# A nanobody against a Nitrososphaerota signal-transduction protein

The target is a signal-transduction protein from Nitrososphaerota, or possibly one domain of it.

Target sequence: MRVGEIMLRVNNVVDAGITVREAAILMDRLDTGYLLVKSEDKLVGIFTERDAVRRVLATGLDHTRTKVADVMSFPVIGVSPDTSVEDAVVLMAMHGFRRLPVVSKEGRLEGVVTITEAARALASMQKTVEELFQHLLRVVKTDEETKKPMYD

Starting nanobody, numbered sequentially along the chain: QVQLQESGGGLVQAGDSLRLSCAASGRTLSNHAMGWFRQAPGKEREFVAASFTETYYKDSVKGRFTISRNNAKNTVYLQMNSLKPEDTAVYYCVAFRPGPGTNPRYPEDIDYWGQGTQVTVSS

This is the structural model for those sequences.
Amino acid sequence: MRVGEIMLRVNNVVDAGITVREAAILMDRLDTGYLLVKSEDKLVGIFTERDAVRRVLATGLDHTRTKVADVMSFPVIGVSPDTSVEDAVVLMAMHGFRRLPVVSKEGRLEGVVTITEAARALASMQKTVEELFQHLLRVVKTDEETKKPMYD
Amino acid sequence: QVQLQESGGGLVQAGDSLRLSCAASGRTLSNHAMGWFRQAPGKEREFVAASFTETYYKDSVKGRFTISRNNAKNTVYLQMNSLKPEDTAVYYCVAFRPGPGTNPRYPEDIDYWGQGTQVTVSS
Repeated sequence: MRVGEIMLRVNNVVDAGITVREAAILMDRLDTGYLLVKSEDKLVGIFTERDAVRRVLATGLDHTRTKVADVMSFPVIGVSPDTSVEDAVVLMAMHGFRRLPVVSKEGRLEGVVTITEAARALASMQKTVEELFQHLLRVVKTDEETKKPMYD
Repeated sequence: QVQLQESGGGLVQAGDSLRLSCAASGRTLSNHAMGWFRQAPGKEREFVAASFTETYYKDSVKGRFTISRNNAKNTVYLQMNSLKPEDTAVYYCVAFRPGPGTNPRYPEDIDYWGQGTQVTVSS
């Protein structure tokens, strides 16, 4: 199963040239804590509430004049639509991310894959494999071990 | 444990080219961006370029400098063309983990620093 099959389309995308004030208004309107930042139809960064607090408010920058591009997080870690769900989960676990942007070879934002959607996809695949394996074991009468994954 | 070693600095004339190299040792940096900072006399260290899946440049060097990376050799390069006297600085190889909360324009977000190599561009 590929990330492109389970990714979510998103509307919290902005141009790199908007101000922090404009970004904050949009985050409030969309009820989101982050914006995906594009320039020339390519994903170039992520701007978060934490970026606004740490790099604008705490430093005393003028939020009406500061551009998102100057204070956003970059480079972006993302995946392609063709990335396997398993590999996306490993990458999220490795970096402690709850979501990853999905980006074309040309750098265009295609969507976002979340840990929740990836976990549901993996759980569905695991159940199918276990059901098939149970049928095979009935034929050969072999003992089976049960696995209990840990979730936090 | 990570060591970054720059090479290729020197004295050149305005309009000349130089190529800086930086080799990383101690561990694999496959999950890191690599790049360059510089510090001119009497000025703060400033971001020059970074390479990860994409490349990023300070505006004043865009079109003149090209960053490239050989992940198999853990090496990053900076090709500097059309050099100007204002490019005179100590150039530092850097490595850092990308992701939310990281902005390589801030030196405190850099994980590893090289020792620096001097580039001097005379008029």

Every structure and outcome here is a computer prediction, and none has been checked by experiment.

## The CDR3 loop and its neighbors

Trial 1 makes the nanobody swaps p.Ala33Val and p.Gly101Thr, which together are predicted to improve binding greatly. In CDR1, Val33 rests against the target's Pro75, which alanine only grazed, while the nanobody's Phe96 eases away from that proline. In CDR3, Thr101 keeps glycine's backbone hydrogen bonds to the target's Arg55 and Ser73, adds one to Arg54 and leans against Arg50. Both larger side chains plausibly fill spare room. This design becomes the reference, the best so far, on which further swaps are made.

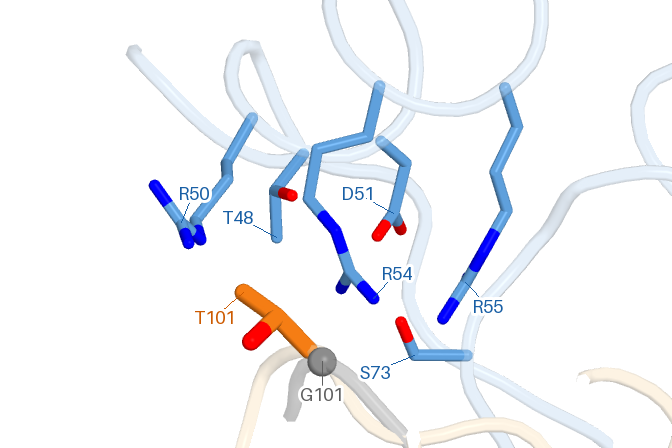
The swap p.Gly101Thr (old side chain gray, new orange) among target residues in blue, including Arg50, Arg54, Arg55 and Ser73. These views use one predicted model apiece and draw its polar contacts as dashes; the text goes by what most predictions agree on, which may be fewer bonds.

In trial 2, p.Phe52Ile with p.Arg97Leu ranks about level with the reference. Leu97 in CDR3 keeps arginine's contact with the target's His95 and also reaches Met94. In CDR2, Ile52 holds the target's Pro75 but loses Ile77, which the longer phenylalanine touched. A gain and a loss may cancel, and neither swap is kept.

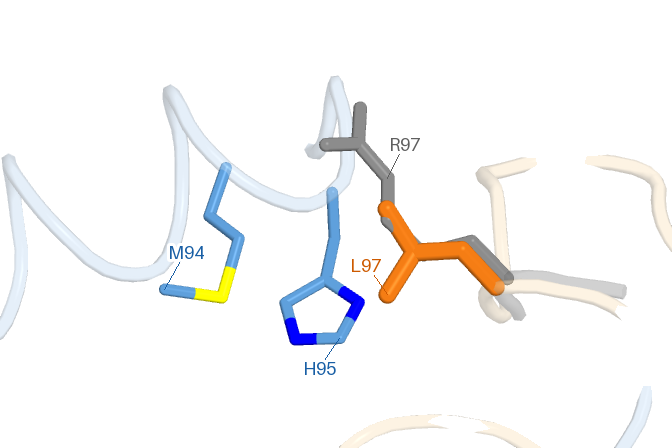
The swap p.Arg97Leu beside the target's Met94 and His95.

Trial 3 pairs p.Arg97Leu with p.Lys58Ala and comes out ahead in the prediction. CDR2 position 58 has no steady contact before or after, and Leu97 meets the target's His95 as arginine did. As in trial 2, the nanobody's Pro98 gains a backbone hydrogen bond to His95 and its Thr101 a hydrogen bond to the target's Arg54, while Pro100 loses its backbone bond to the target's Ser73. Shedding positive charge may help against an arginine-rich site, though neither swap is tested alone. Both join the reference.

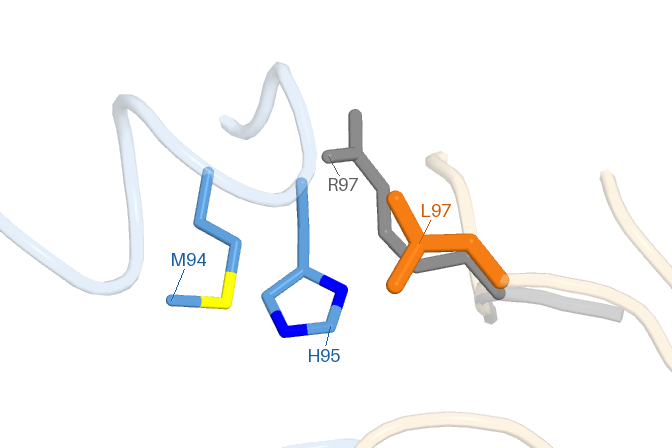
The swap p.Arg97Leu with the target's Met94 and His95.

## The rim and the Arg55 contact

The calculation disfavors trial 4, p.Phe96Tyr with p.Glu108Gly, both in CDR3. Phe96 only brushes the target's Pro75, and tyrosine merely adds a faint touch on Phe74. Glycine gives up Glu108's marginal contact with the target's Arg54. These small changes explain little, though losing a negative charge near arginine could matter.

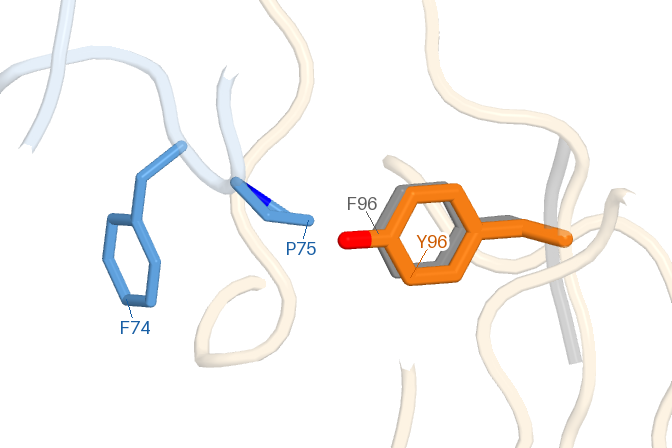
The swap p.Phe96Tyr near the target's Phe74 and Pro75.

With p.Thr102Tyr and p.Tyr106Glu, trial 5 scores far below the reference. The variant cannot be placed reliably, so only the old contacts offer clues. Thr102 forms a backbone-to-backbone hydrogen bond with the target's Phe74, and Tyr106 lies against the target's Arg55. Glutamate complements arginine's charge but lacks a ring's broad surface, and a tyrosine at 102 may crowd the loop.

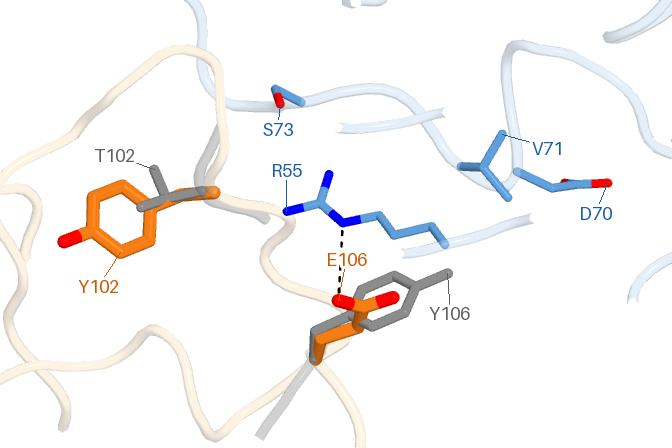
The swaps p.Thr102Tyr and p.Tyr106Glu with the target's Arg55, Asp70, Val71 and Ser73.

Trial 6, p.Glu54Met plus p.Glu108Ser, ranks lower than the reference. Glu54 in CDR2 forms a salt bridge with the target's Lys42, and methionine finds no lasting partner. Ser108 skims the target's Arg54 as glutamate did, but without the charge. Weaker electrostatic attraction is a reasonable inference.

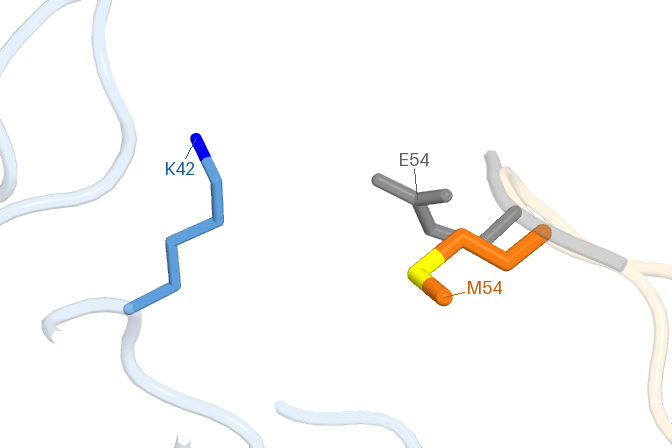
The swap p.Glu54Met near the target's Lys42.

Combining p.Phe96Tyr and p.Tyr106Phe in trial 7 is predicted to impair binding. Phe106 still lies against the target's Arg55, and Tyr96 again only grazes the target's Phe74 and Pro75. The contacts do not show whether the hydroxyl added at 96 or the one removed at 106 is responsible.

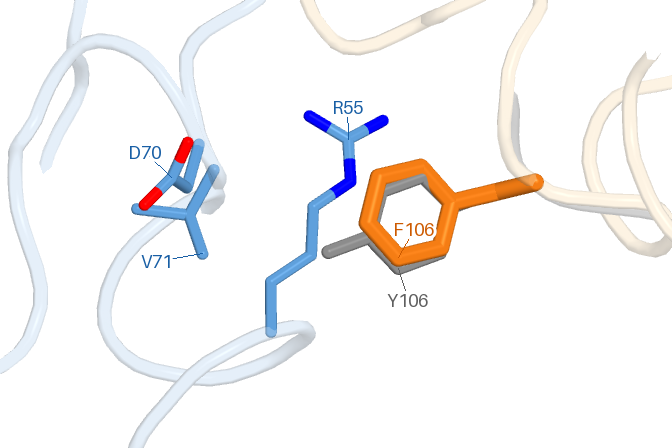
The swap p.Tyr106Phe beside the target's Arg55, Asp70 and Val71.

## Along the target's Phe74 loop

Trial 8 brings p.Thr102Gln and p.Pro104Met, and falls far behind in the prediction. Gln102 retains the backbone bond to the target's Phe74. Met104 keeps proline's contact with that ring, adds a backbone bond to the same residue and reaches Pro75. However, the nanobody's Thr101 loses its side-chain bond to the target's Arg54 and its backbone bond to Ser73, which Pro100 now engages. Proline's rigidity may help hold CDR3 in shape, something extra contacts need not replace.

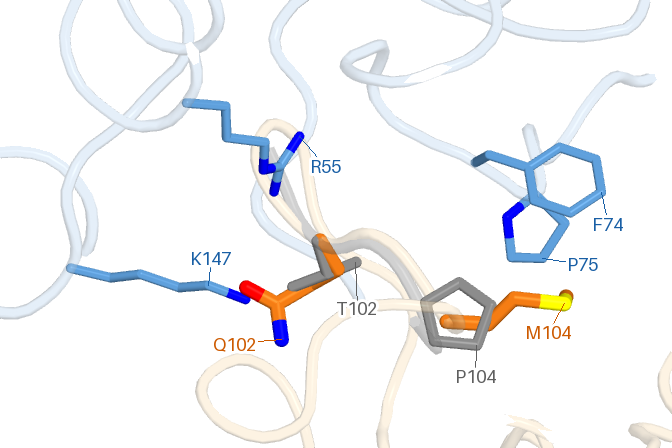
The swaps p.Thr102Gln and p.Pro104Met with the target's Arg55, Phe74, Pro75 and Lys147.

In trial 9, p.Pro104Glu and p.Tyr106Trp are strongly disfavored by the calculation, and no dependable bound arrangement emerges. Glutamate puts a flexible, charged side chain where proline met the target's hydrophobic Phe74. Tryptophan stays aromatic but may be too large for tyrosine's place against the target's Arg55.

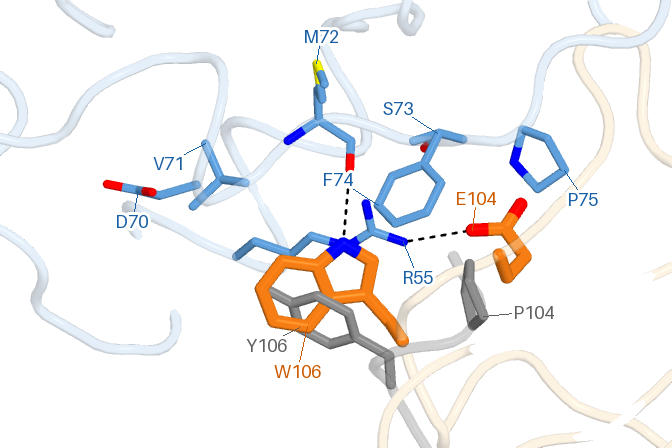
The swaps p.Tyr106Trp and p.Pro104Glu with the target's Arg55 and its Asp70 to Pro75 stretch.

The trial 10 pair, p.Phe52Trp and p.Asn103Arg, ranks far lower than the reference. Phe52 had covered the target's Pro75 and Ile77, while Asn103 sat against the target's Arg55 and Phe74 and hydrogen-bonded to the Met72 backbone. The new contacts are too uncertain to read, but both swaps add bulk, and Arg103 would bring like charge close to Arg55.

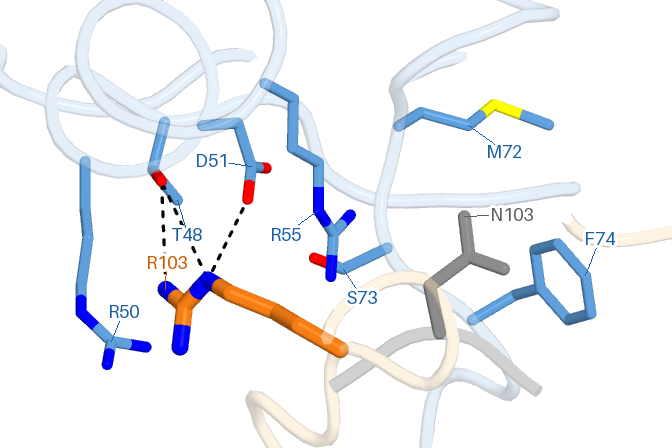
The swap p.Asn103Arg among target residues including Arg55, Met72 and Phe74.

## Around the target's arginine helix

Trial 11, p.Tyr106Pro with p.Asp109Asn, is predicted to impair binding severely, and its position on the target is unresolved. In the reference, Asp109 forms salt bridges with the target's Arg54 and Arg55, which neutral asparagine cannot do. Proline removes the aromatic ring lying against Arg55 and restricts the backbone. Either change could undo the hold on this helix.

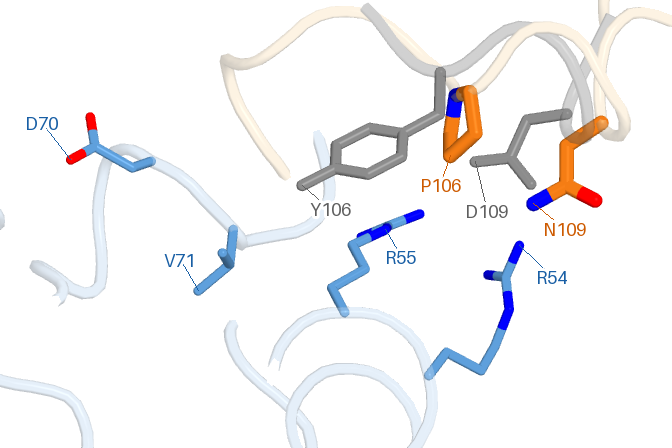
The swaps p.Tyr106Pro and p.Asp109Asn, laid onto the earlier design's pose, with the target's Arg54, Arg55, Asp70 and Val71.

Trial 12 introduces p.Thr101Ser and p.Asn103Ser, and scores above the reference. Ser101 gives up threonine's bonds to the target's Arg54 but gains a hydrogen bond to Thr48, on a strand, while keeping the Arg50 contact and the backbone bonds to Arg55 and Ser73. Ser103 touches only the target's Phe74, dropping Arg55 and Met72. Smaller side chains may let the loop settle more comfortably despite the lost contacts. Both serines enter the reference.

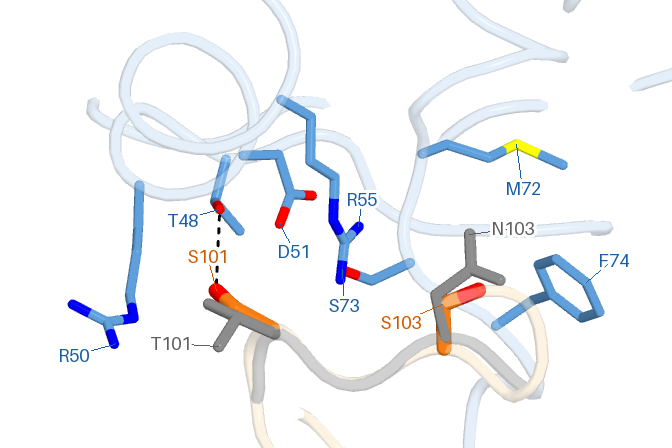
The swaps p.Thr101Ser and p.Asn103Ser among target residues including Thr48, Arg50, Arg55 and Phe74.

For trial 13, p.Gly99Asn and p.Ser101Ile put the design far behind in the prediction, without a trustworthy placement. Gly99 only skims the target's His95 and Phe97, but may allow a bend that asparagine resists. Isoleucine is bulkier than serine and has no hydroxyl to offer the target's Thr48.

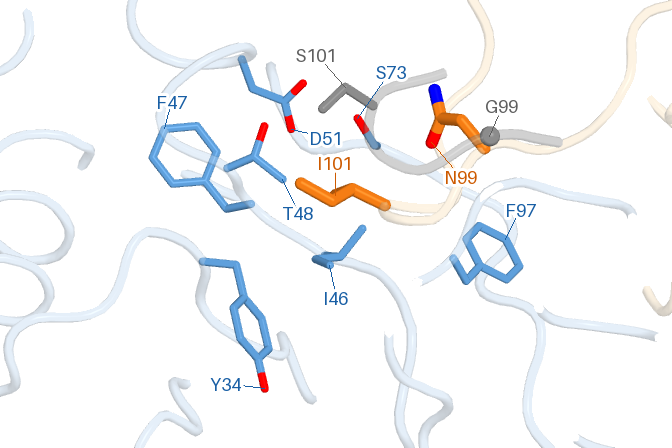
The swaps p.Ser101Ile and p.Gly99Asn, laid onto the earlier design's pose, with target residues including Thr48, Asp51, Ser73 and Phe97.

The calculation strongly disfavors p.Ser101Leu with p.Asp109Tyr in trial 14. Leu101 keeps the backbone bonds to the target's Arg55 and Ser73 but loses Thr48 and Arg50. Tyr109 replaces the salt bridges with a hydrogen bond to Arg55. Farther off, the nanobody's Phe52, Leu97 and Pro98 lose contacts with the target's Ile77 or His95, and its Asp59 approaches the target's like-charged Asp70, suggesting that the whole interface shifts.

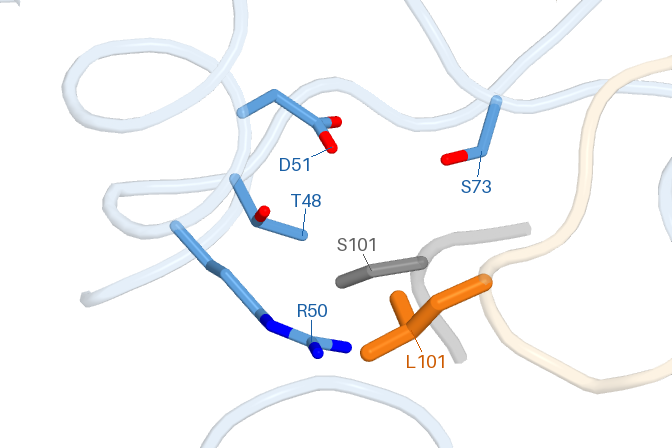
The swap p.Ser101Leu with the target's Thr48, Arg50, Asp51 and Ser73.

Trial 15 tries p.Ser103Ile alongside p.Tyr106Glu and scores far below the reference. How it would sit on the target is unclear. Branched isoleucine may not fit where serine meets the target's Phe74, and glutamate again removes the ring against the target's Arg55. The resemblance to trial 5 casts suspicion on Glu106 without isolating it.

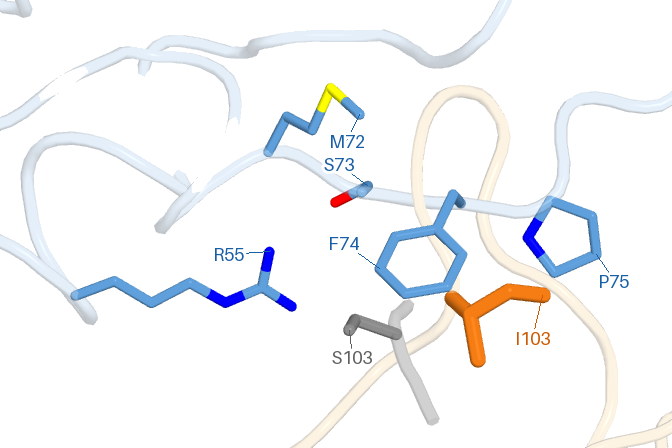
The swap p.Ser103Ile, laid onto the earlier design's pose, with the target's Arg55 and Met72 to Pro75.

With p.Pro98Trp and p.Ser101Tyr, trial 16 ranks far lower. Trp98 trades proline's hold on the target's His95 for contacts with Pro75, Phe97 and Tyr151, keeping Ile77. Tyr101 loses the hydrogen bond to the target's Thr48, though still touching it, and engages the target's tail from Pro149 to Asp152. Meanwhile the nanobody's Leu97 leaves His95, and its Arg105 loses hydrogen bonds to the backbone of the target's Ala69 and Asp70. Contacts with a possibly mobile tail seem a poor exchange.

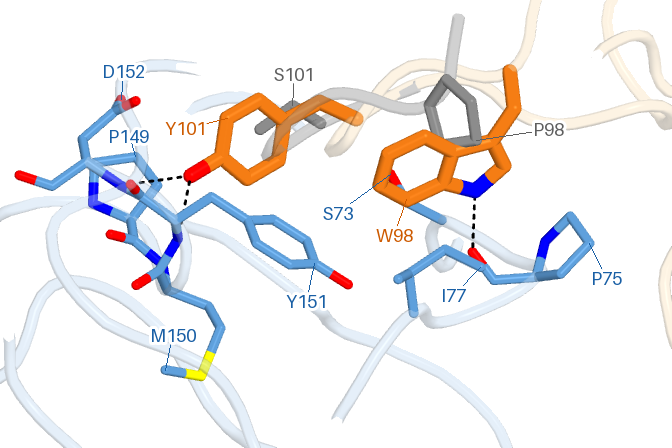
The swaps p.Ser101Tyr and p.Pro98Trp with the target's Ser73, Pro75, Ile77 and Pro149 to Asp152.

## The whole interface

The best design overall comes from trial 12. It carries p.Ala33Val, p.Lys58Ala, p.Arg97Leu, p.Gly101Ser and p.Asn103Ser, ranks far higher than the start and has a confidently predicted interface.

Final sequence: QVQLQESGGGLVQAGDSLRLSCAASGRTLSNHVMGWFRQAPGKEREFVAASFTETYYADSVKGRFTISRNNAKNTVYLQMNSLKPEDTAVYYCVAFLPGPSTSPRYPEDIDYWGQGTQVTVSS

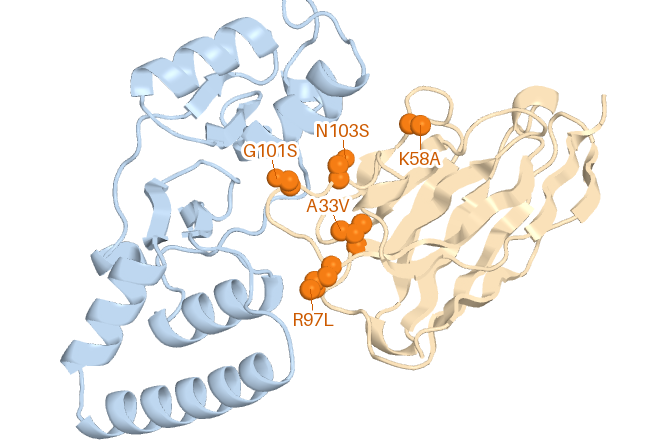
The final complex, with the target pale blue, the nanobody pale orange and side chains that differ from the start as orange spheres.

Because swaps always came in pairs, preferences at single positions are inferences. The predictions favor hydrophobic cover for the target's Phe74, Pro75 and Ile77, supplied by the nanobody's Val33, Phe52, Tyr56, Pro98 and Pro104, with Leu97 against the target's Met94 and His95.

They also favor a compact CDR3 that hydrogen-bonds through its backbone at 101 and 102. Position 101 suits a small hydroxyl-bearing side chain, 102 threonine and 103 serine, while Arg105 bonds to the target's backbone at Ala69 and Asp70. The target's Arg54 and Arg55 call for negative charge at nanobody position 109, with Tyr106 lying against Arg55.

The calculations argue against bulky side chains at nanobody positions 101 to 103, replacing Pro98, Gly99, Pro104 or Tyr106, putting tyrosine at 96, and removing the acidic groups at 54, 108 or 109.